The target is the PpiC domain of the foldase protein PrsA 1 from Lactiplantibacillus plantarum.

Target sequence: EPKVTVQHILVAKSATADKVLDALKKDSSQANFTKLAKKYSTDTTTKNDGGKLSAFDNTNTSYSSKFLTAAFKLKNGEYTTSAVKTSNGYEIIRMIK

Starting nanobody, numbered sequentially: QVQLQESGGGLVQAGGSLRLSCAASGNVFSIISMGWYRQAPGKEREFVAGINSGYTNYADSVKGRFTISRDNAKNTVYLQMNSLKPEDTAVYYCAASVRGSDEIYWGQGTQVTVSS

The predicted pose of the binder on its target:
């Protein structure tokens, strides 16, 4: 199964997700995403590593189907231009490779 | 709200081991992620290890020596610290995030002192 490597930002409020998306609209680079993850993400596991997740394939049951669907639609360097609503909150996902 | 209580700190000789515990209480079913941070005197608080529903993460300085794990029945996260070095001396803080809040919840900390 093909694997992807993404970075993500998890926030609780849609207004916070909008702030992150507004910043990404101006600069969608991996470096800026890393900075935004440190500033905004509530995922204590990944925020200090720029939101980076270990590589996963589309069958990984640790992630919701909404998260997987959104992540696997992205091409390298793309990010979810709308927040992905999951049971944990609002996700913004950027494809690394 | 969630409350976090660390325990298991203490004095240990270099090369030794300690196991820290972080017991969560209150609205524990809303917890999304938990982790350990540490702060040495005069330094900034730094990430040590984290766990959420699908993965774990470690700071480079502790990879291979520390292991984070979770016991869902007890709402408790553990940090097994092996091959301890004097550089690991710090107050260790448990941290958690919960659904519906952009706040990070912190415990009061537990002191770990590694003597040479």

All structures here are computed, and the effect of each swap is read from a model's assessment of the interface, not from measurement.

The first mutant, G50N+I51N, is predicted to bind far worse. In the binder's CDR2, G50 only grazes target T45, while the backbone of I51 hydrogen-bonds to it. With two asparagines the model cannot settle on a binding position. A side chain at 50 may crowd the target loop, but either swap could be responsible.

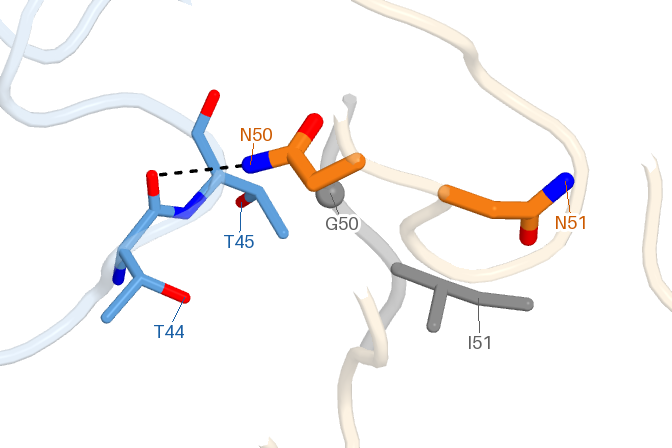
G50N+I51N beside target T44 and T45, with old side chains in gray, new ones in orange and target residues in blue. These views use one predicted model apiece and draw its polar contacts as dashes; only those that persist from model to model count as bonds in the text.

I32K+G50R+D102R also ranks far worse. I32 in CDR1 rests against target L10 and N88, and D102 in CDR3 hydrogen-bonds to target T16 and the backbone of A12. No reliable complex emerges after the swaps. All three add long, positive side chains, and arginine at 102 cannot accept hydrogen bonds as aspartate does.

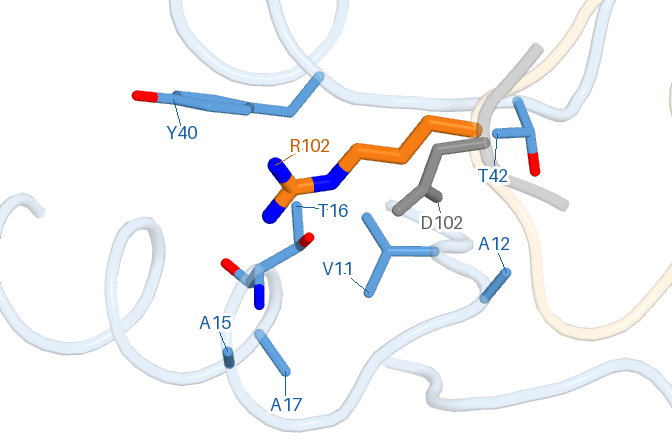
D102R laid onto the earlier pose, near target A12, T16 and T42.

With Y55G+R99Y, the modelled interface deteriorates sharply. Y55 in CDR2 hydrogen-bonds to target D43 and lies against T45, T46, L53 and Y63, while R99 in CDR3 bonds to target N88 and the backbone of S87. The mutant's placement is uncertain, plausibly because two separate anchors are disturbed at once.

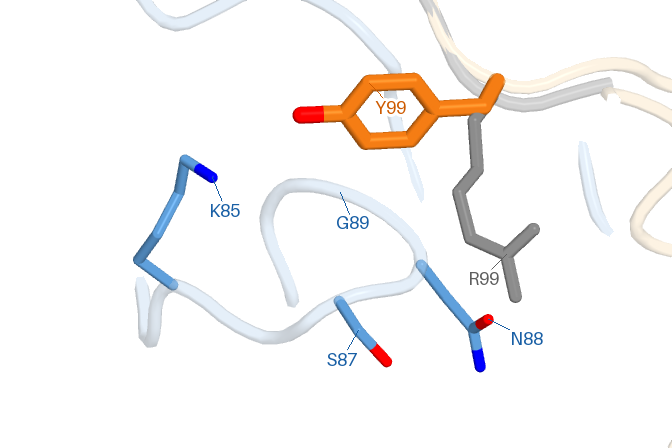
R99Y beside target S87 and N88.

S101V+D102N is expected to reduce affinity. At CDR3 position 101, valine skims target A12 and T42 just as serine does. N102 keeps both of the aspartate's hydrogen bonds but loses its packing against those two target residues. The looser fit or the missing charge may matter, though the valine cannot be ruled out.

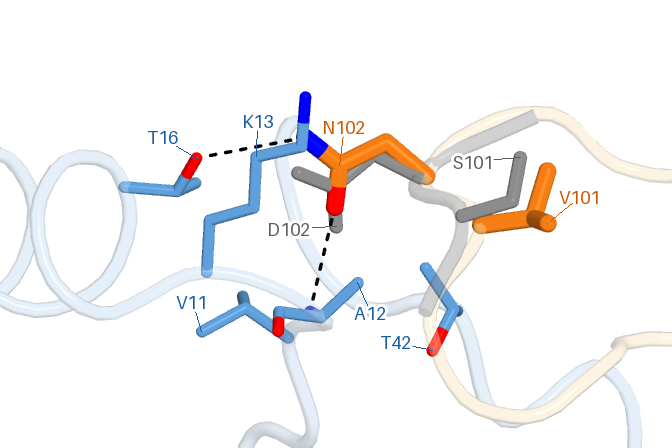
S101V+D102N near target A12, T16 and T42.

Y55F ranks about the same as the starting design, which stays the best design so far. Removing the hydroxyl costs the hydrogen bond to target D43, and the ring still touches target T46 and L53 but no longer T45 or Y63. Binder I51 also loses its backbone bond to target T45. The hydroxyl therefore appears dispensable.

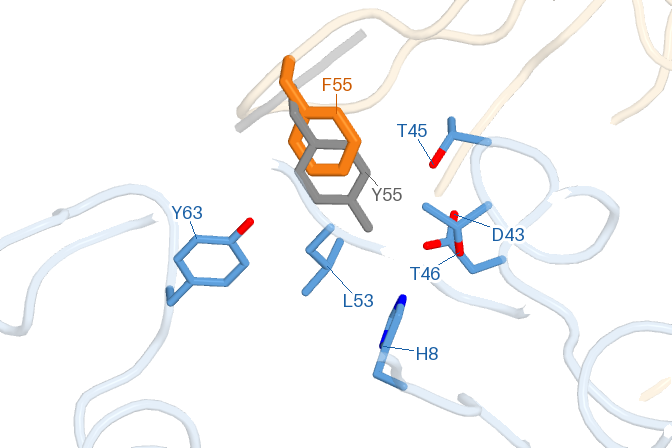
Y55F among target D43, T45, T46, L53 and Y63.

N52I+Y55F+D102S is predicted to diminish binding greatly, and the model finds no dependable arrangement. Since Y55F is tolerated alone, suspicion falls on the other swaps or the combination. Isoleucine at CDR2 position 52 cannot make the asparagine's hydrogen bond to target D43, so both 52 and 55 lose their bonds to that acid. Serine at 102 may also be too short to reach the aspartate's partners.

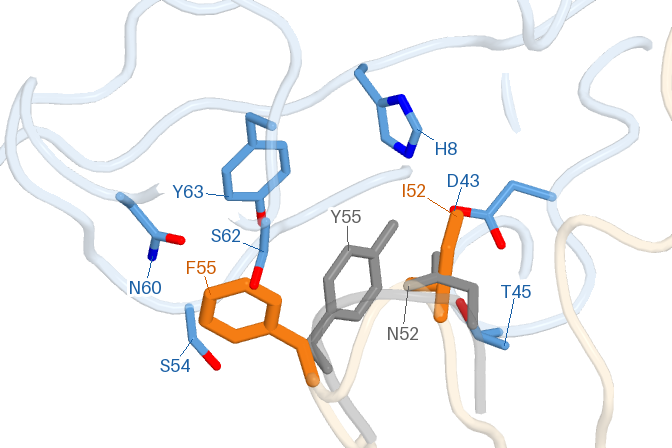
N52I+Y55F near target D43, T45 and Y63.

N52R is predicted to bind better and becomes the best design so far. The hydrogen bond to target D43 gives way to a salt bridge, and the longer side chain lies along target T45. Binder I104 gains contact with target K47, while I51 loses its backbone bond to T45. Pairing a positive charge with the target's aspartate is the likely source of the gain.

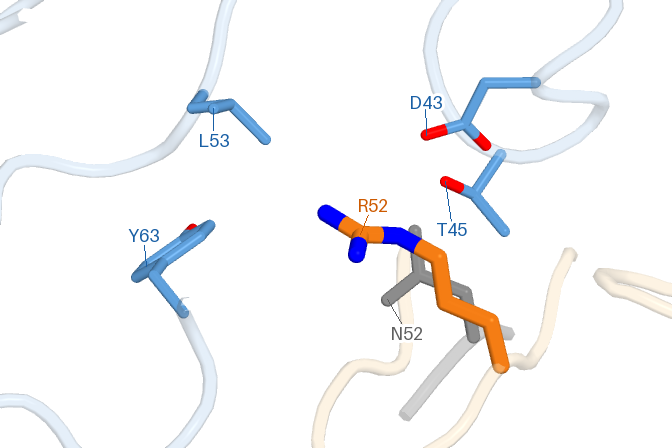
N52R beside target D43 and T45.

On that background, S33F+G54D+Y55F improves the modelled interface, and all three swaps are kept. In CDR1, S33 hydrogen-bonds to target T44, whereas F33 packs against target L10, D43 and T45. In CDR2, a backbone bond from G54 to target S62 is replaced by D54 packing on S62 and Y63 and hydrogen-bonding to Y63. The ring at 55 leaves target T45 and T46 to sit against L53 and S54.

Nearby, binder R52 and S53 gain hydrogen bonds to target T45 and S62, respectively, and binder I32 loses touch with target L10. The added packing and the rearranged CDR2 may both help, but no single swap can take the credit.

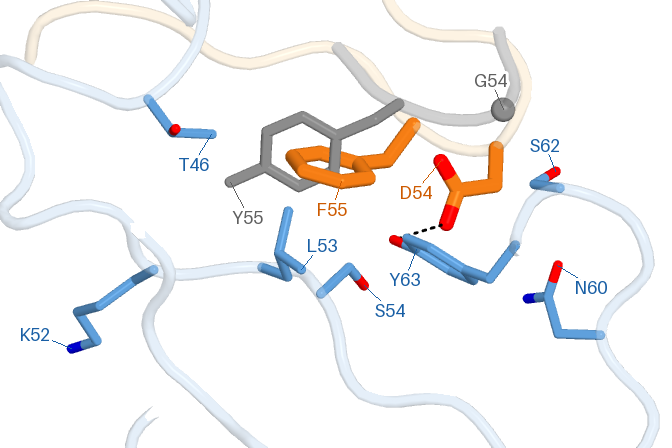
G54D+Y55F near target L53, S54, S62 and Y63, with the old binder laid onto the new pose.

S101E+I104D ranks far worse than this new best design so far. In CDR3, S101 hardly meets the target, but I104 packs against target T44 and K47. The mutant cannot be placed with confidence. Trading that hydrophobic contact for a charge may be costly even with a lysine nearby, and two more acids around binder D102 could repel one another.

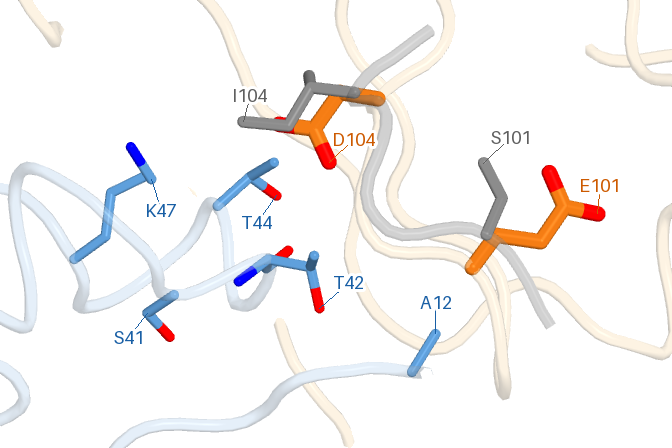
S101E+I104D laid onto the earlier pose, near target A12, T42, T44 and K47.

F33R+R52F, which exchanges the ring and the positive charge, is predicted to bind worse. R33 takes over the salt bridge to target D43 but lacks the ring's contact with target L10. F52 packs on target T45 and Y63 without the arginine's hydrogen bond to T45. Binder D54 loses its hold on target S62 and Y63, and a little new packing elsewhere does not compensate. A salt bridge to D43 seems insufficient by itself, since the surrounding contacts depend on where it comes from.

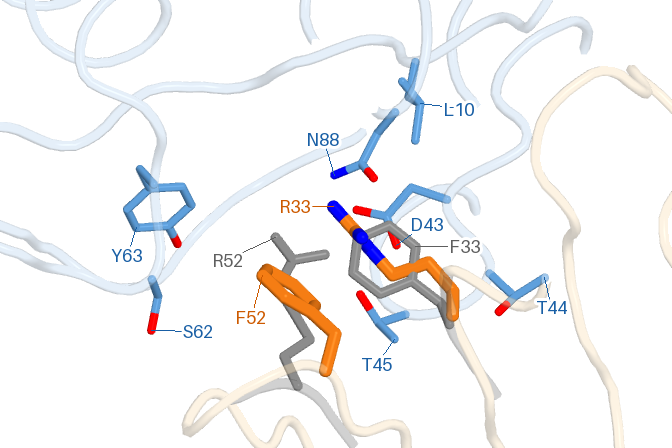
F33R+R52F around target L10, D43, T45 and Y63.

F55Y+N57H+D102L is expected to reduce affinity severely and yields no trustworthy complex. Tyrosine at 55 is tolerated in earlier designs, which makes the other swaps likelier culprits. Histidine may not reproduce the hydrogen bond from N57 in CDR2 to the backbone of target T45. The leucine side chain at 102 cannot hydrogen-bond to target A12 or T16 at all.

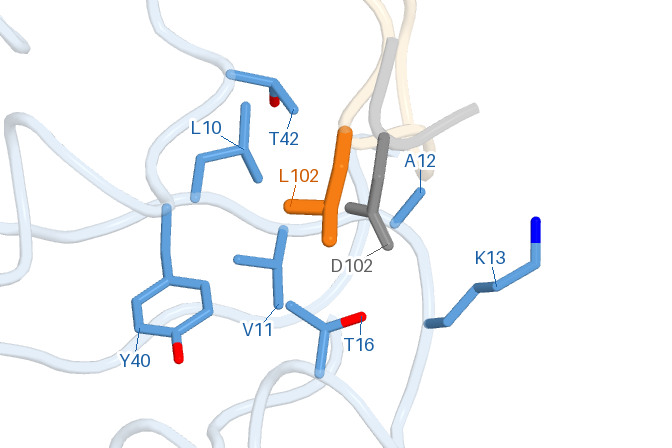
D102L laid onto the earlier pose, near target A12, K13 and T16.

For N57Y+D102M, the modelled interface again deteriorates badly, leaving the binder's position unresolved. The same two polar contacts are at stake, with a bulky ring now facing the backbone of target T45 and a nonpolar chain facing target A12 and T16. Their separate costs remain unknown.

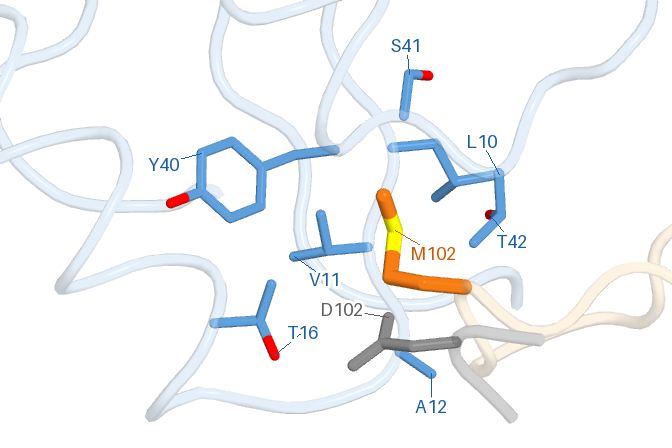
D102M laid onto the earlier pose, near target A12, T16 and T42.

I51L+R99Y+G100P ranks far worse, with no convincing docking. Binder I51 and G100 make only glancing contacts, but R99 supplies hydrogen bonds to target S87 and N88 that tyrosine may be unable to match. Proline in place of the flexible glycine could also distort CDR3.

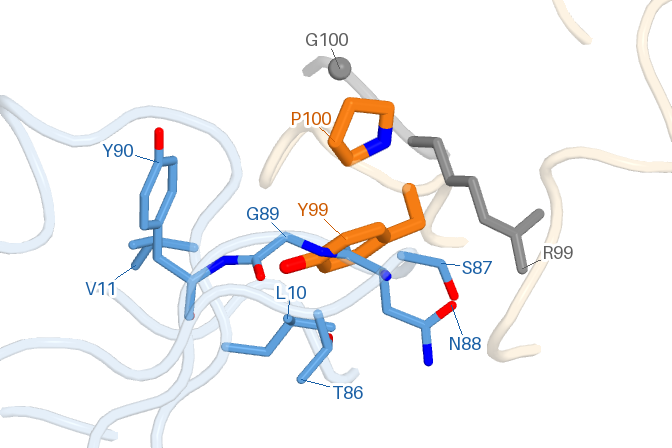
R99Y+G100P laid onto the earlier pose, near target S87 and N88.

G35A+I51Q is predicted to boost binding greatly, and this mutant becomes the best design so far. G35 in CDR1 scarcely reaches target T44, whereas the alanine's methyl group packs against it, probably filling a small gap. Q51 brushes target T45 as lightly as isoleucine does, so the contacts do not explain any contribution it makes.

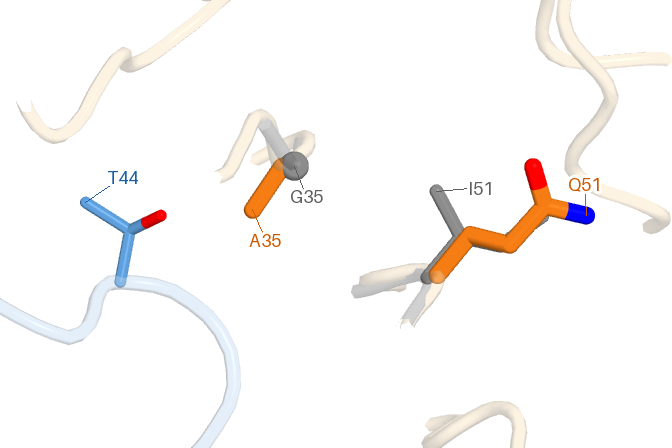
G35A+I51Q with target T44.

S53G+A96G+S97G is predicted to bind far worse. In CDR2, position 53 loses its hydrogen bond to target S62. In CDR3, G97 gives up the serine's bonds to target T44 and the T42 backbone, while position 96 remains marginal. Binder R52 also loses its contacts with target T45, and D54 its bond to target N60, with only some packing between binder F33 and target T42 gained. The small serines appear to do real work, although three glycines may also loosen the loops.

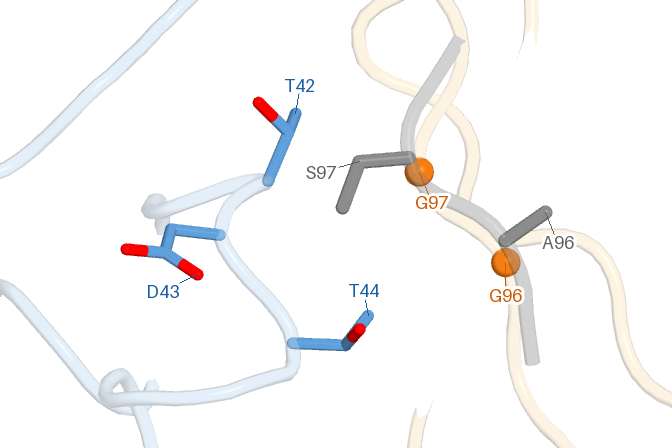
A96G+S97G beside target T42, D43 and T44.

The reversion A35G ranks worse. Without the methyl group, binder position 35 returns to grazing target T44. This single swap shows that the alanine contributes to the earlier predicted gain, though it need not account for all of it.

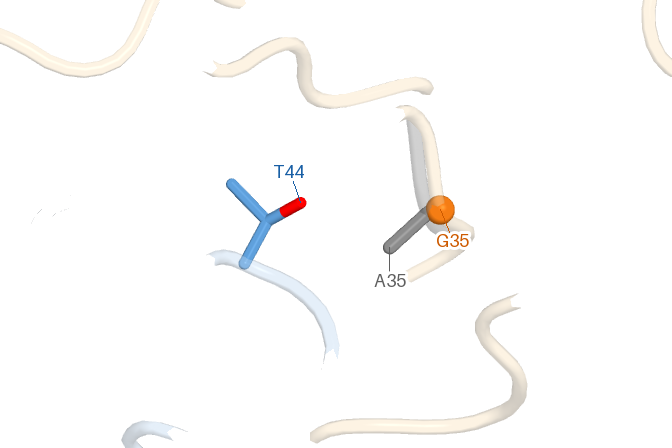
A35G beside target T44.

N57P+S97Y is expected to reduce affinity drastically, and no well-defined complex results. Proline cannot offer the asparagine's hydrogen bond to the backbone of target T45. Tyrosine is probably too large for the place where binder S97 bonds to target T42 and T44. Either could disrupt the grip on this loop.

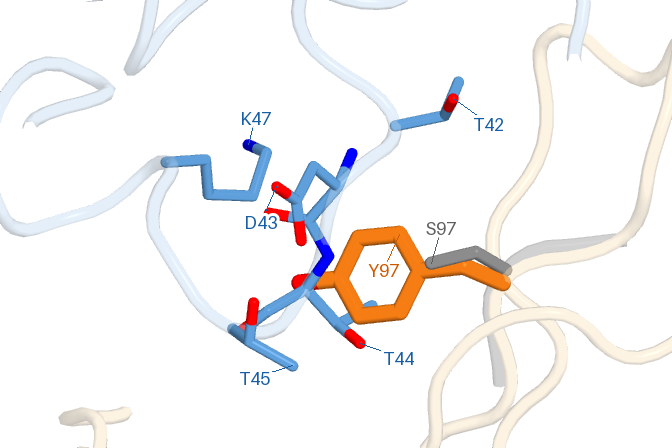
S97Y laid onto the earlier pose, near target T42, T44 and T45.

I32V is predicted to diminish binding. The shorter CDR1 side chain still touches target N88, but binder S97 loses its hydrogen bonds to target T44. Packing on target T42 passes from binder I104 to S97. The extra carbon of isoleucine may therefore act indirectly, by helping to position CDR3.

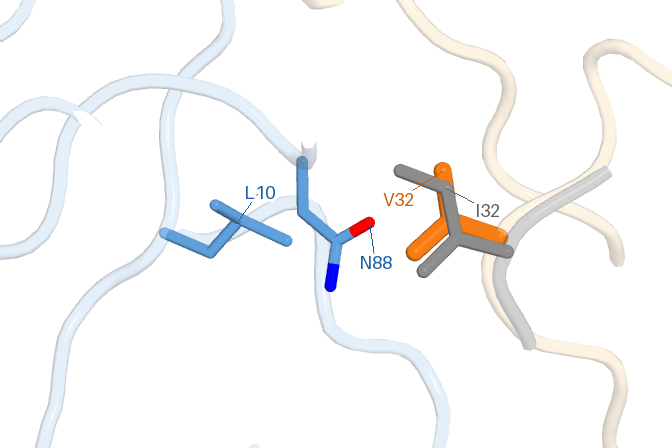
I32V near target L10 and N88.

The best design overall carries S33F+G35A+I51Q+N52R+G54D+Y55F. It ranks far better than the starting nanobody, and its interface is predicted with confidence.

Final sequence: QVQLQESGGGLVQAGGSLRLSCAASGNVFSIIFMAWYRQAPGKEREFVAGQRSDFTNYADSVKGRFTISRDNAKNTVYLQMNSLKPEDTAVYYCAASVRGSDEIYWGQGTQVTVSS

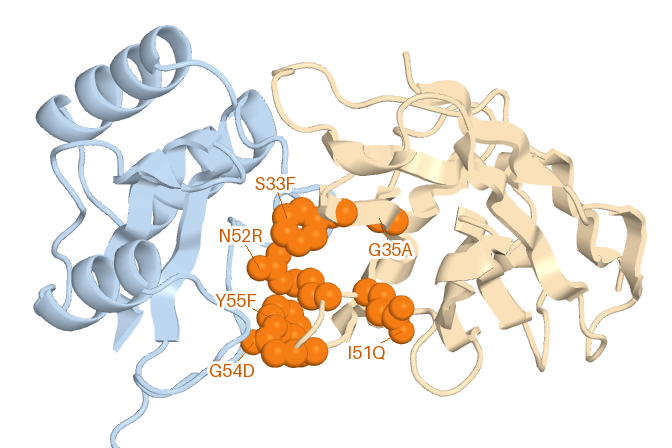
The final complex, with the target in pale blue, the binder in pale orange and side chains that differ from the start as orange spheres.

The predictions favor a binder that closely surrounds the target loop from T42 to N48. Single swaps support arginine at binder position 52 to pair with target D43, alanine over glycine at 35 to meet target T44, and isoleucine over valine at 32 beside target N88. Combined swaps suggest a ring at 33, small hydrogen-bonding side chains at 57 and 97, and a hydrophobic one at 104. Framework Y37 and F47 also contact this loop, but their importance is untested.

Around that core, the favored design places S53 and D54 against the target's N60, S62 and Y63, and an aromatic ring at 55 against target L53, with no apparent need for a hydroxyl. In CDR3, R99 bonds to target S87 and N88, and D102 to target A12 and T16. The predictions disfavor mutants that enlarge G50, replace N57, R99 or D102, put an acid at 104, or shrink or enlarge S97. Each of those changes comes with other swaps, so these cautions are less certain than the lessons from single positions.